A tryptophan on an exposed, largely hydrophobic sheet marks this site on a recombinase from Alphaproteobacteria. A helix lies to one side, and a loop rich in arginine and lysine to the other. The binder is a helical miniprotein of 82 residues. Every structure and outcome described here is predicted by computation, not measured.

Target sequence: MPRLKKRIVRTLIHEVVADIDDAASEIVLVVHWVGGAHSELRLPKRRRGQRNSTSADIVQAVRQLVLIASDDLIAGLLNRNGLKTGNGNRWTGERVTSMRSNYHIPVFKPAEDGIEPWLNLGKAAKLLKIALKTLRLAAEVGEIESIHPLPDGPWIFARTSLITTAAQSIAERARQNPKHPAGSHPSQQNLFSSIT

Starting binder: DEEDRRRFRAIMARVRGSSDLREYARRFADAASRGDREAAMEVMRAFLEEYADEILASDLDDDTTLDLFLALAELLIEVASQ

At the start, the binder's third helix covers that tryptophan, Trp33, along with target Leu41 and Leu43, while its fourth helix follows the target strand from Val16 to Ile20. Each round mutates the running best, initially this starting design, and is compared with it.

Q: What happens when binder Ala32, in the second helix, mutates to Arg?

A: The alanine only grazes target Leu12 and Trp33. With arginine the design ranks lower and is set aside. The longer side chain rests against both residues and the binder shifts, so a charge may be unwelcome on this hydrophobic patch.

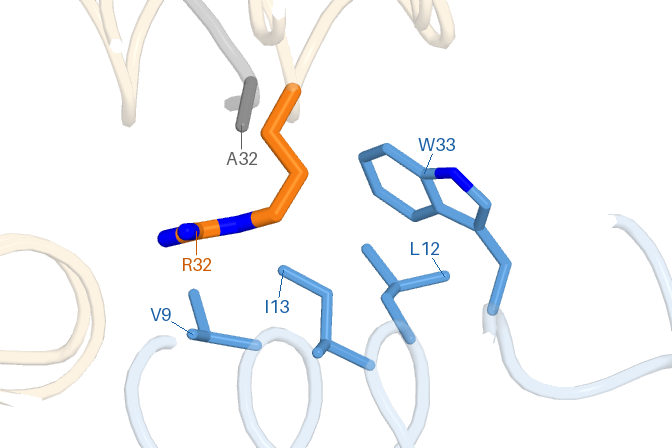
Ala32 to Arg, with the old side chain gray, the new one orange, and target Val9, Leu12, Ile13 and Trp33 blue. Dashes in these pictures mark polar contacts in a single prediction; the discussion ignores those that don't recur across predictions.

Q: How does Leu66 to Tyr fare in the binder's fourth helix?

A: The leucine lies against target Ala18, Asp19 and Ile20. Predicted affinity falls sharply, so leucine stays. Tyrosine misses Asp19, the binder moves, and its Leu48 and Asp62 lose contact with target Leu41 and Ile20 respectively. The rigid ring is probably too bulky here.

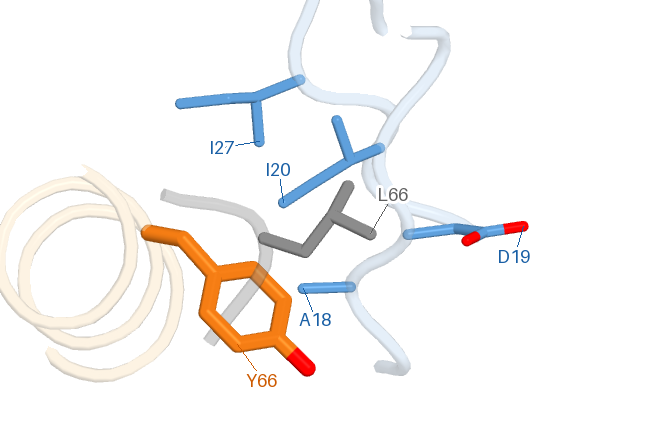
Leu66 to Tyr beside target Ala18, Asp19, Ile20 and Ile27.

Q: What about Gly17 to Asn together with Leu70 to Met?

A: Binder Gly17, in the first helix, has no lasting target contact, while Leu70, in the fourth, touches target Val16 and Ala18. The pair ranks lower and is dropped. Methionine keeps the same partners and asparagine finds none. The binder shifts to touch target Lys6, Val9 and Arg10, while its Leu48 leaves target Leu41. Neither mutation can be blamed alone.

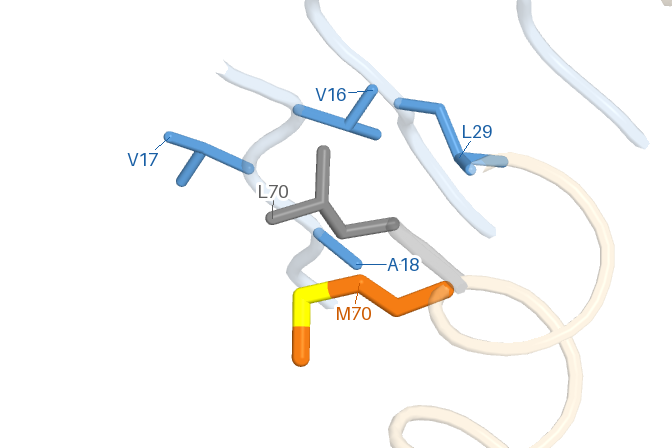
Leu70 to Met near target Val16, Ala18 and Leu29.

Q: What follows from Ser33 to Phe with Arg37 to Trp?

A: Binder Ser33, in the second helix, does not engage the target, and Arg37, in the third, leans on target Trp33 and Ala37. The ranking is essentially unchanged, and neither mutation is kept. Phenylalanine reaches target Leu12 and tryptophan inherits the arginine's partners in a shifted pose, but the added hydrophobic surface brings no evident net benefit.

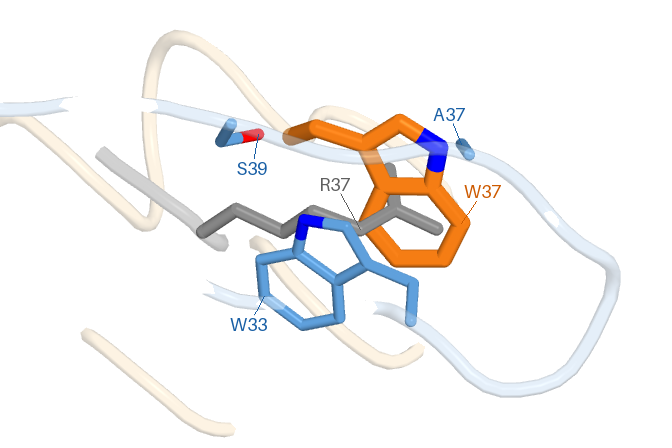
Arg37 to Trp beside target Trp33, Ala37 and Ser39.

Q: What does Asp53 to Ile do in the binder's third helix?

A: The aspartate has no regular partner on the target. Predicted affinity falls, and the mutation is discarded. Isoleucine has no partner either, but the binder moves and its Leu48 loses target Leu41. The effect seems indirect, and the contacts do not establish its cause.

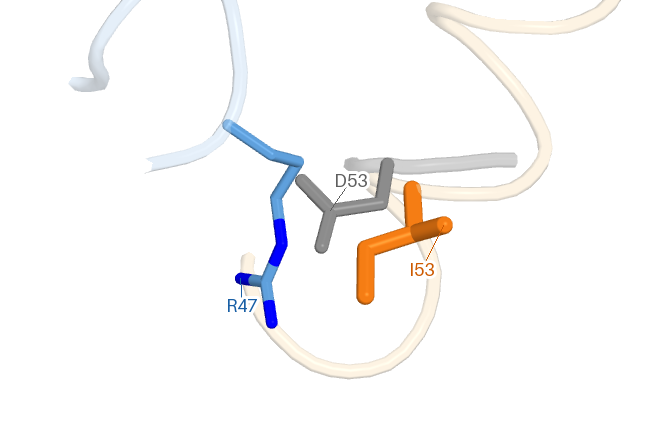
Asp53 to Ile near target Arg47.

Q: What happens when binder Phe69, in the fourth helix, becomes Tyr?

A: The phenylalanine sits against target Ile27 and Leu43. This design ranks higher and becomes the running best. Tyrosine keeps both contacts and adds a hydrogen bond to the backbone of target Pro44. Its hydroxyl probably suits this spot, where hydrophobic sheet gives way to exposed backbone. The binder also resettles: its Asp30 forms a salt bridge with target Lys5, and its Leu56 reaches target Pro44 and Arg46, while some third-helix contacts with target Leu41, Arg42 and Leu43 disappear.

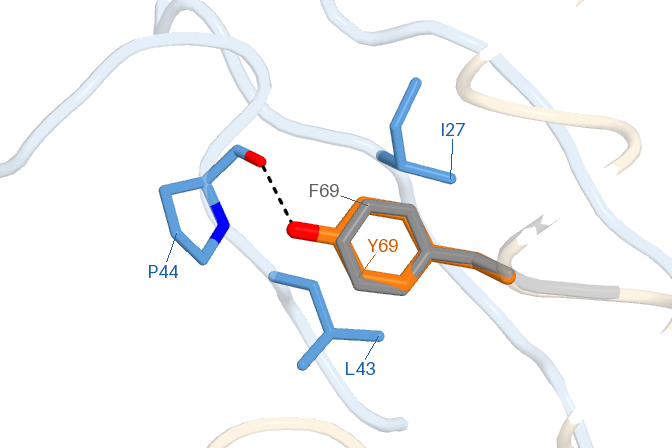
Phe69 to Tyr with target Ile27, Leu43 and Pro44.

Q: How does Ala57 to Asp fare in the binder's third helix?

A: The alanine just brushes target Arg47. Predicted affinity holds about level, so the running best stands. Aspartate makes a salt bridge with Arg47 and a backbone hydrogen bond with target Asn102 as the pose shifts. Exposed polar pairs may repay little more than the cost of shedding their water.

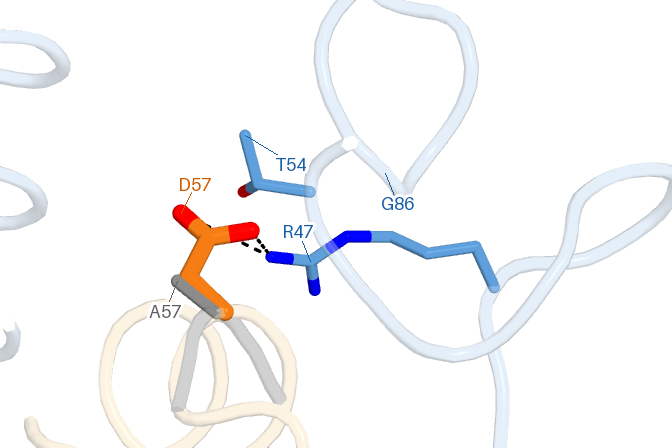
Ala57 to Asp near target Arg47, Thr54 and Gly86.

Q: What is the effect of Met41 to Gln in that same helix?

A: The methionine spans target Val31, Trp33, Ser39 and Leu41. The mutant ranks lower and is not kept. Glutamine gains a hydrogen bond to the backbone of target Glu40 but gives up Val31 and Trp33. Nonpolar coverage of the sheet appears to be worth more than that bond.

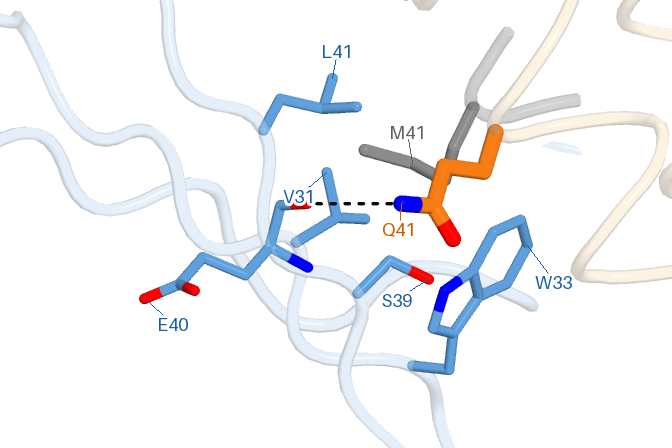
Met41 to Gln over target Val31, Trp33, Ser39, Glu40 and Leu41.

Q: What about Leu60 to Met combined with Leu66 to Met?

A: Binder Leu60, in the loop before the fourth helix, has no stable contact, while Leu66 now touches target Ala18, Asp19, Ile20 and Ile27. Predicted affinity rises, and both mutations join Tyr69 in the running best. Met66 keeps those partners, and Met60 makes a backbone hydrogen bond with target Arg46. Binder Asp59 gains a salt bridge and a backbone hydrogen bond with Arg46, and binder Ala52 meets target Pro44. Flexible methionines may help the loop settle, though this round cannot divide the credit.

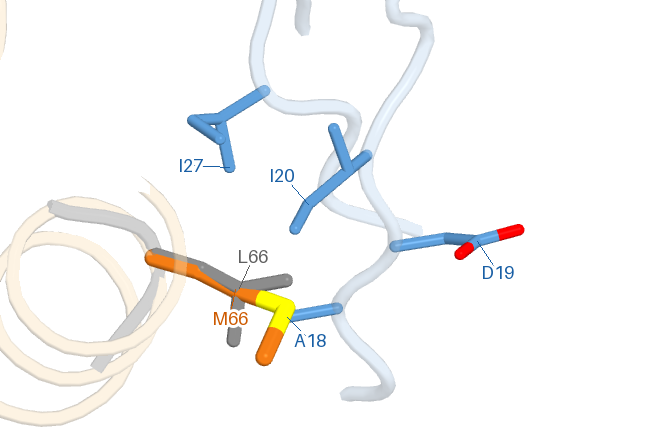
Leu66 to Met against target Ala18, Asp19, Ile20 and Ile27.

Q: What does Ala32 to Leu do?

A: This binder alanine now rests on target Trp33. The design ranks about the same, and alanine stays. Leucine also reaches target Val9 and Leu12, but binder Arg37 loses target Ala37, and binder Met60 its bond to target Arg46. Gains and losses may cancel. The patch seems to tolerate leucine better than it does arginine, although the two start from different designs.

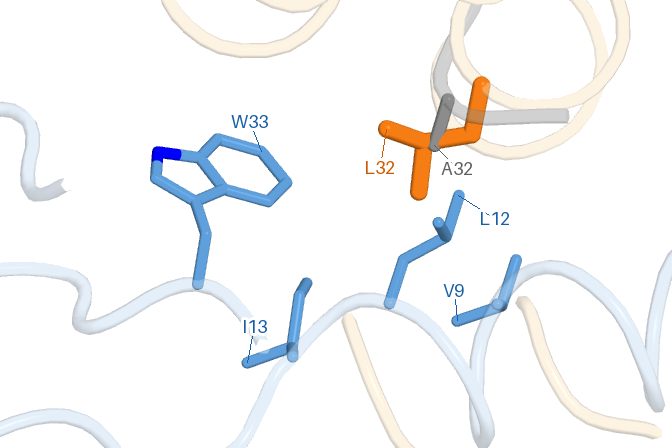
Ala32 to Leu among target Val9, Leu12, Ile13 and Trp33.

Q: What happens with Leu70 to His?

A: The binder's leucine covers target Val16 and Ala18. Predicted affinity hardly moves, and the mutation is not carried forward. Histidine retains both contacts and hydrogen bonds to the Val16 backbone, while binder Glu74 also meets Val16. The bond may offset the cost of placing a polar ring there.

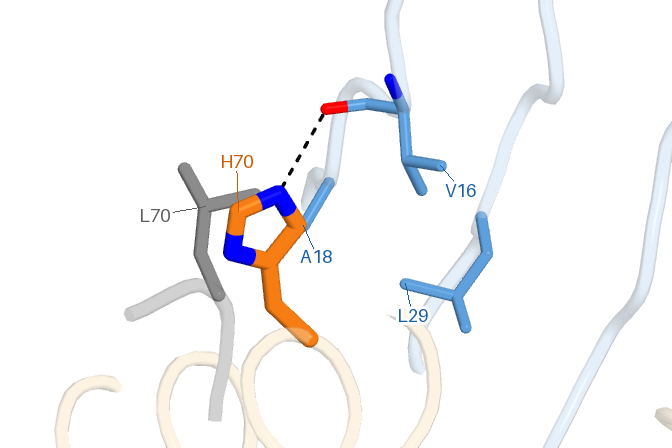
Leu70 to His beside target Val16, Ala18 and Leu29.

Q: How do Asp59 to Trp and Ser81 to Tyr fare together?

A: Asp59, in the binder's loop, forms salt bridges with target Arg46 and Arg51, and Ser81, near the binder's end, touches target Arg10. The design ranks lower, so both mutations are dropped. Tryptophan merely skims target Thr54, Gly86 and Met99, while tyrosine lies on target Val9. Losing the aspartate's charge pairing is a plausible cause, but the tyrosine may contribute.

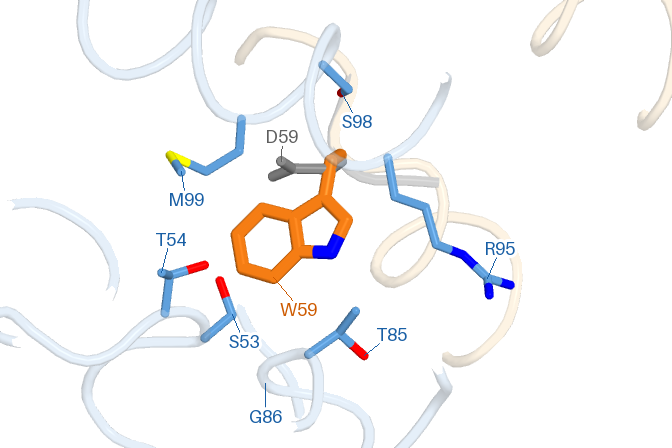
Asp59 to Trp near target Thr54, Gly86 and Met99.

Q: What follows from Met66 to Leu with Leu70 to Phe?

A: Binder Met66 contacts target Ala18, Asp19, Ile20 and Ile27, and Leu70 contacts target Val16 and Ala18. Predicted affinity falls, and the running best stays. Both replacements keep those partners, but binder Ala52 parts from target Pro44, and binder Asp59 from target Arg46. Those contacts arrived with the methionines, which hints at a role for Met66, though the phenylalanine could also be responsible.

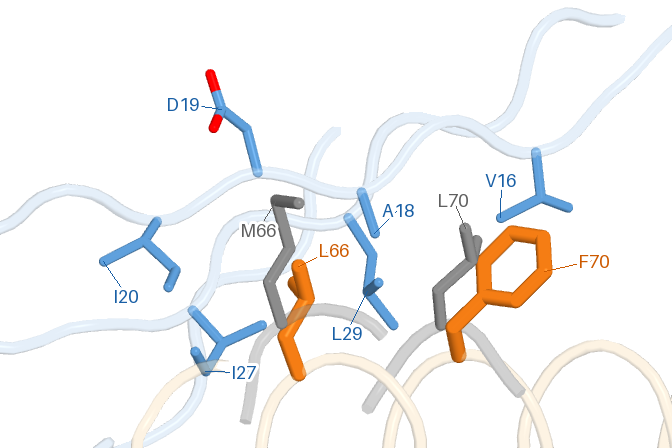
Met66 to Leu and Leu70 to Phe along target Val16, Ala18, Ile20 and Ile27.

Q: What about Arg14 to Val alongside Arg37 to Glu?

A: Binder Arg14, in the first helix, has no persistent contact, while Arg37 touches target Trp33 and Ala37. This pair ranks lower and is left behind. Valine finds no partner, glutamate keeps only Trp33, and binder Ala52 and Asp59 again lose target Pro44 and Arg46. The shorter glutamate may cover the sheet less well, but its effect is not isolated.

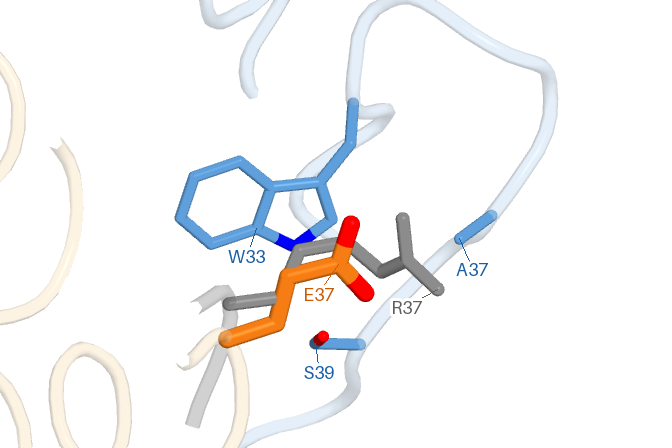
Arg37 to Glu beside target Trp33, Ala37 and Ser39.

Q: What do Arg7 to Lys and Glu74 to Lys do?

A: Arg7, in the binder's first helix, grazes target Asn102, and Glu74, in its fourth, grazes target Val16. The ranking stays about level, and neither is adopted. Binder Lys7 has no lasting contact and Lys74 remains marginal. The binder's Asp59 and Met60 lose their bonds to target Arg46, suggesting that those bonds alone do not decide the ranking.

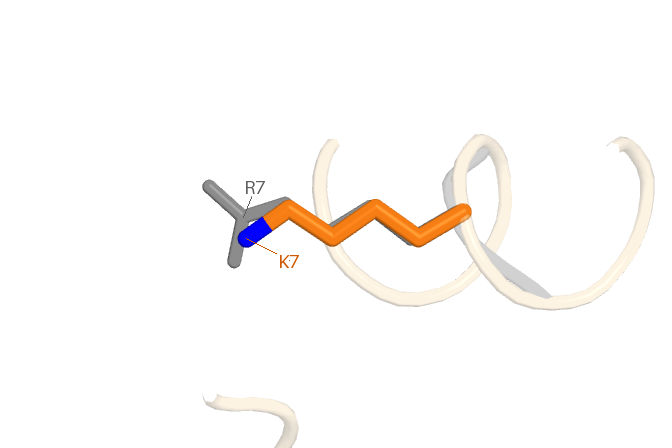
Arg7 to Lys, with no target residue near enough to show.

Q: How does the binder respond to Met44 to Leu with Leu70 to Ile?

A: Met44, in its third helix, lies on target Val31 and Leu41, and Leu70 on target Val16 and Ala18. Predicted affinity falls, so neither is kept. The new leucine loses Val31 and the isoleucine loses Val16. Reduced reach across the sheet is a likely reason, at either position or both.

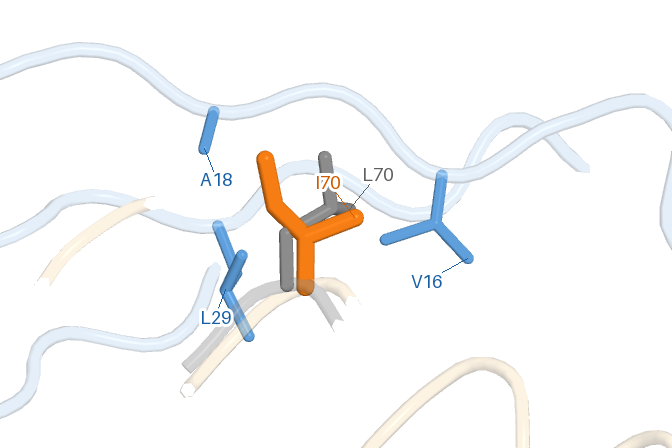
Leu70 to Ile near target Val16, Ala18 and Leu29.

Q: What happens when binder Asp59 mutates to Leu?

A: The aspartate pairs with target Arg46 and Arg51. The mutant ranks lower and is discarded. Leucine finds no steady partner, the pose shifts, and binder Ala52 and Ser81 lose target Pro44 and Arg10 respectively. This single mutation agrees with the tryptophan round in suggesting that negative charge suits the target's basic loop.

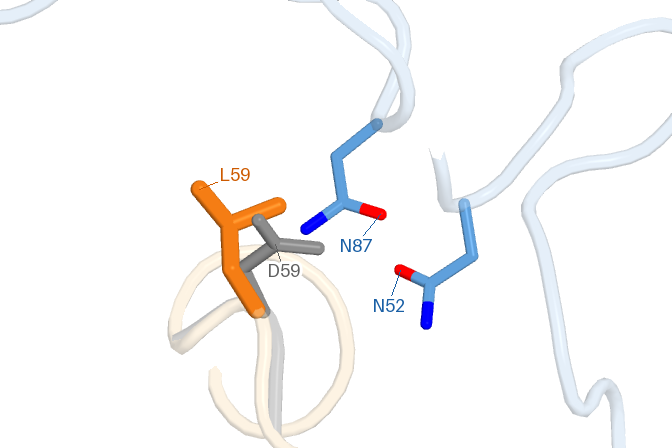
Asp59 to Leu near target Asn52 and Asn87.

Q: Which design ranks highest overall?

A: It carries Phe69 to Tyr, Leu60 to Met and Leu66 to Met. It ranks far higher than the start, and its interface is predicted with confidence.

Final binder: DEEDRRRFRAIMARVRGSSDLREYARRFADAASRGDREAAMEVMRAFLEEYADEILASDMDDDTTMDLYLALAELLIEVASQ

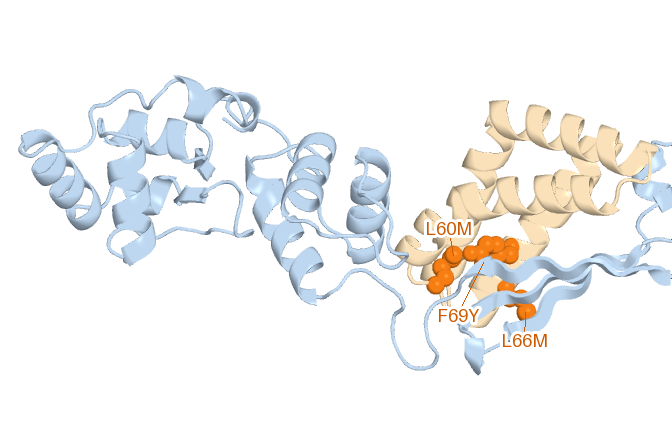
The final complex, with the target pale blue, the binder pale orange, and side chains that differ from the start as orange spheres.

Q: What does this target want from a binder?

A: The predictions favor nonpolar coverage of the sheet, with well-placed polar groups at its edge. Binder Met41 and Met44 provide long hydrophobic side chains over the patch formed by target Val31, Trp33 and Leu41. Binder Tyr69 sets a ring against target Ile27 and Leu43 while bonding to the Pro44 backbone, and binder Asp59 offers an acid to target Arg46 and Arg51. Methionines at binder positions 60 and 66 are favored as a pair, and either leucine or histidine at 70 covers target Val16 and Ala18.

On the binder, the predictions disfavor a bulky tyrosine at 66, polar glutamine at 41, arginine at 32, and hydrophobic replacements for Asp53 or Asp59. Extra contacts around the rim, whether hydrophobic or charged, often leave predicted affinity where it is.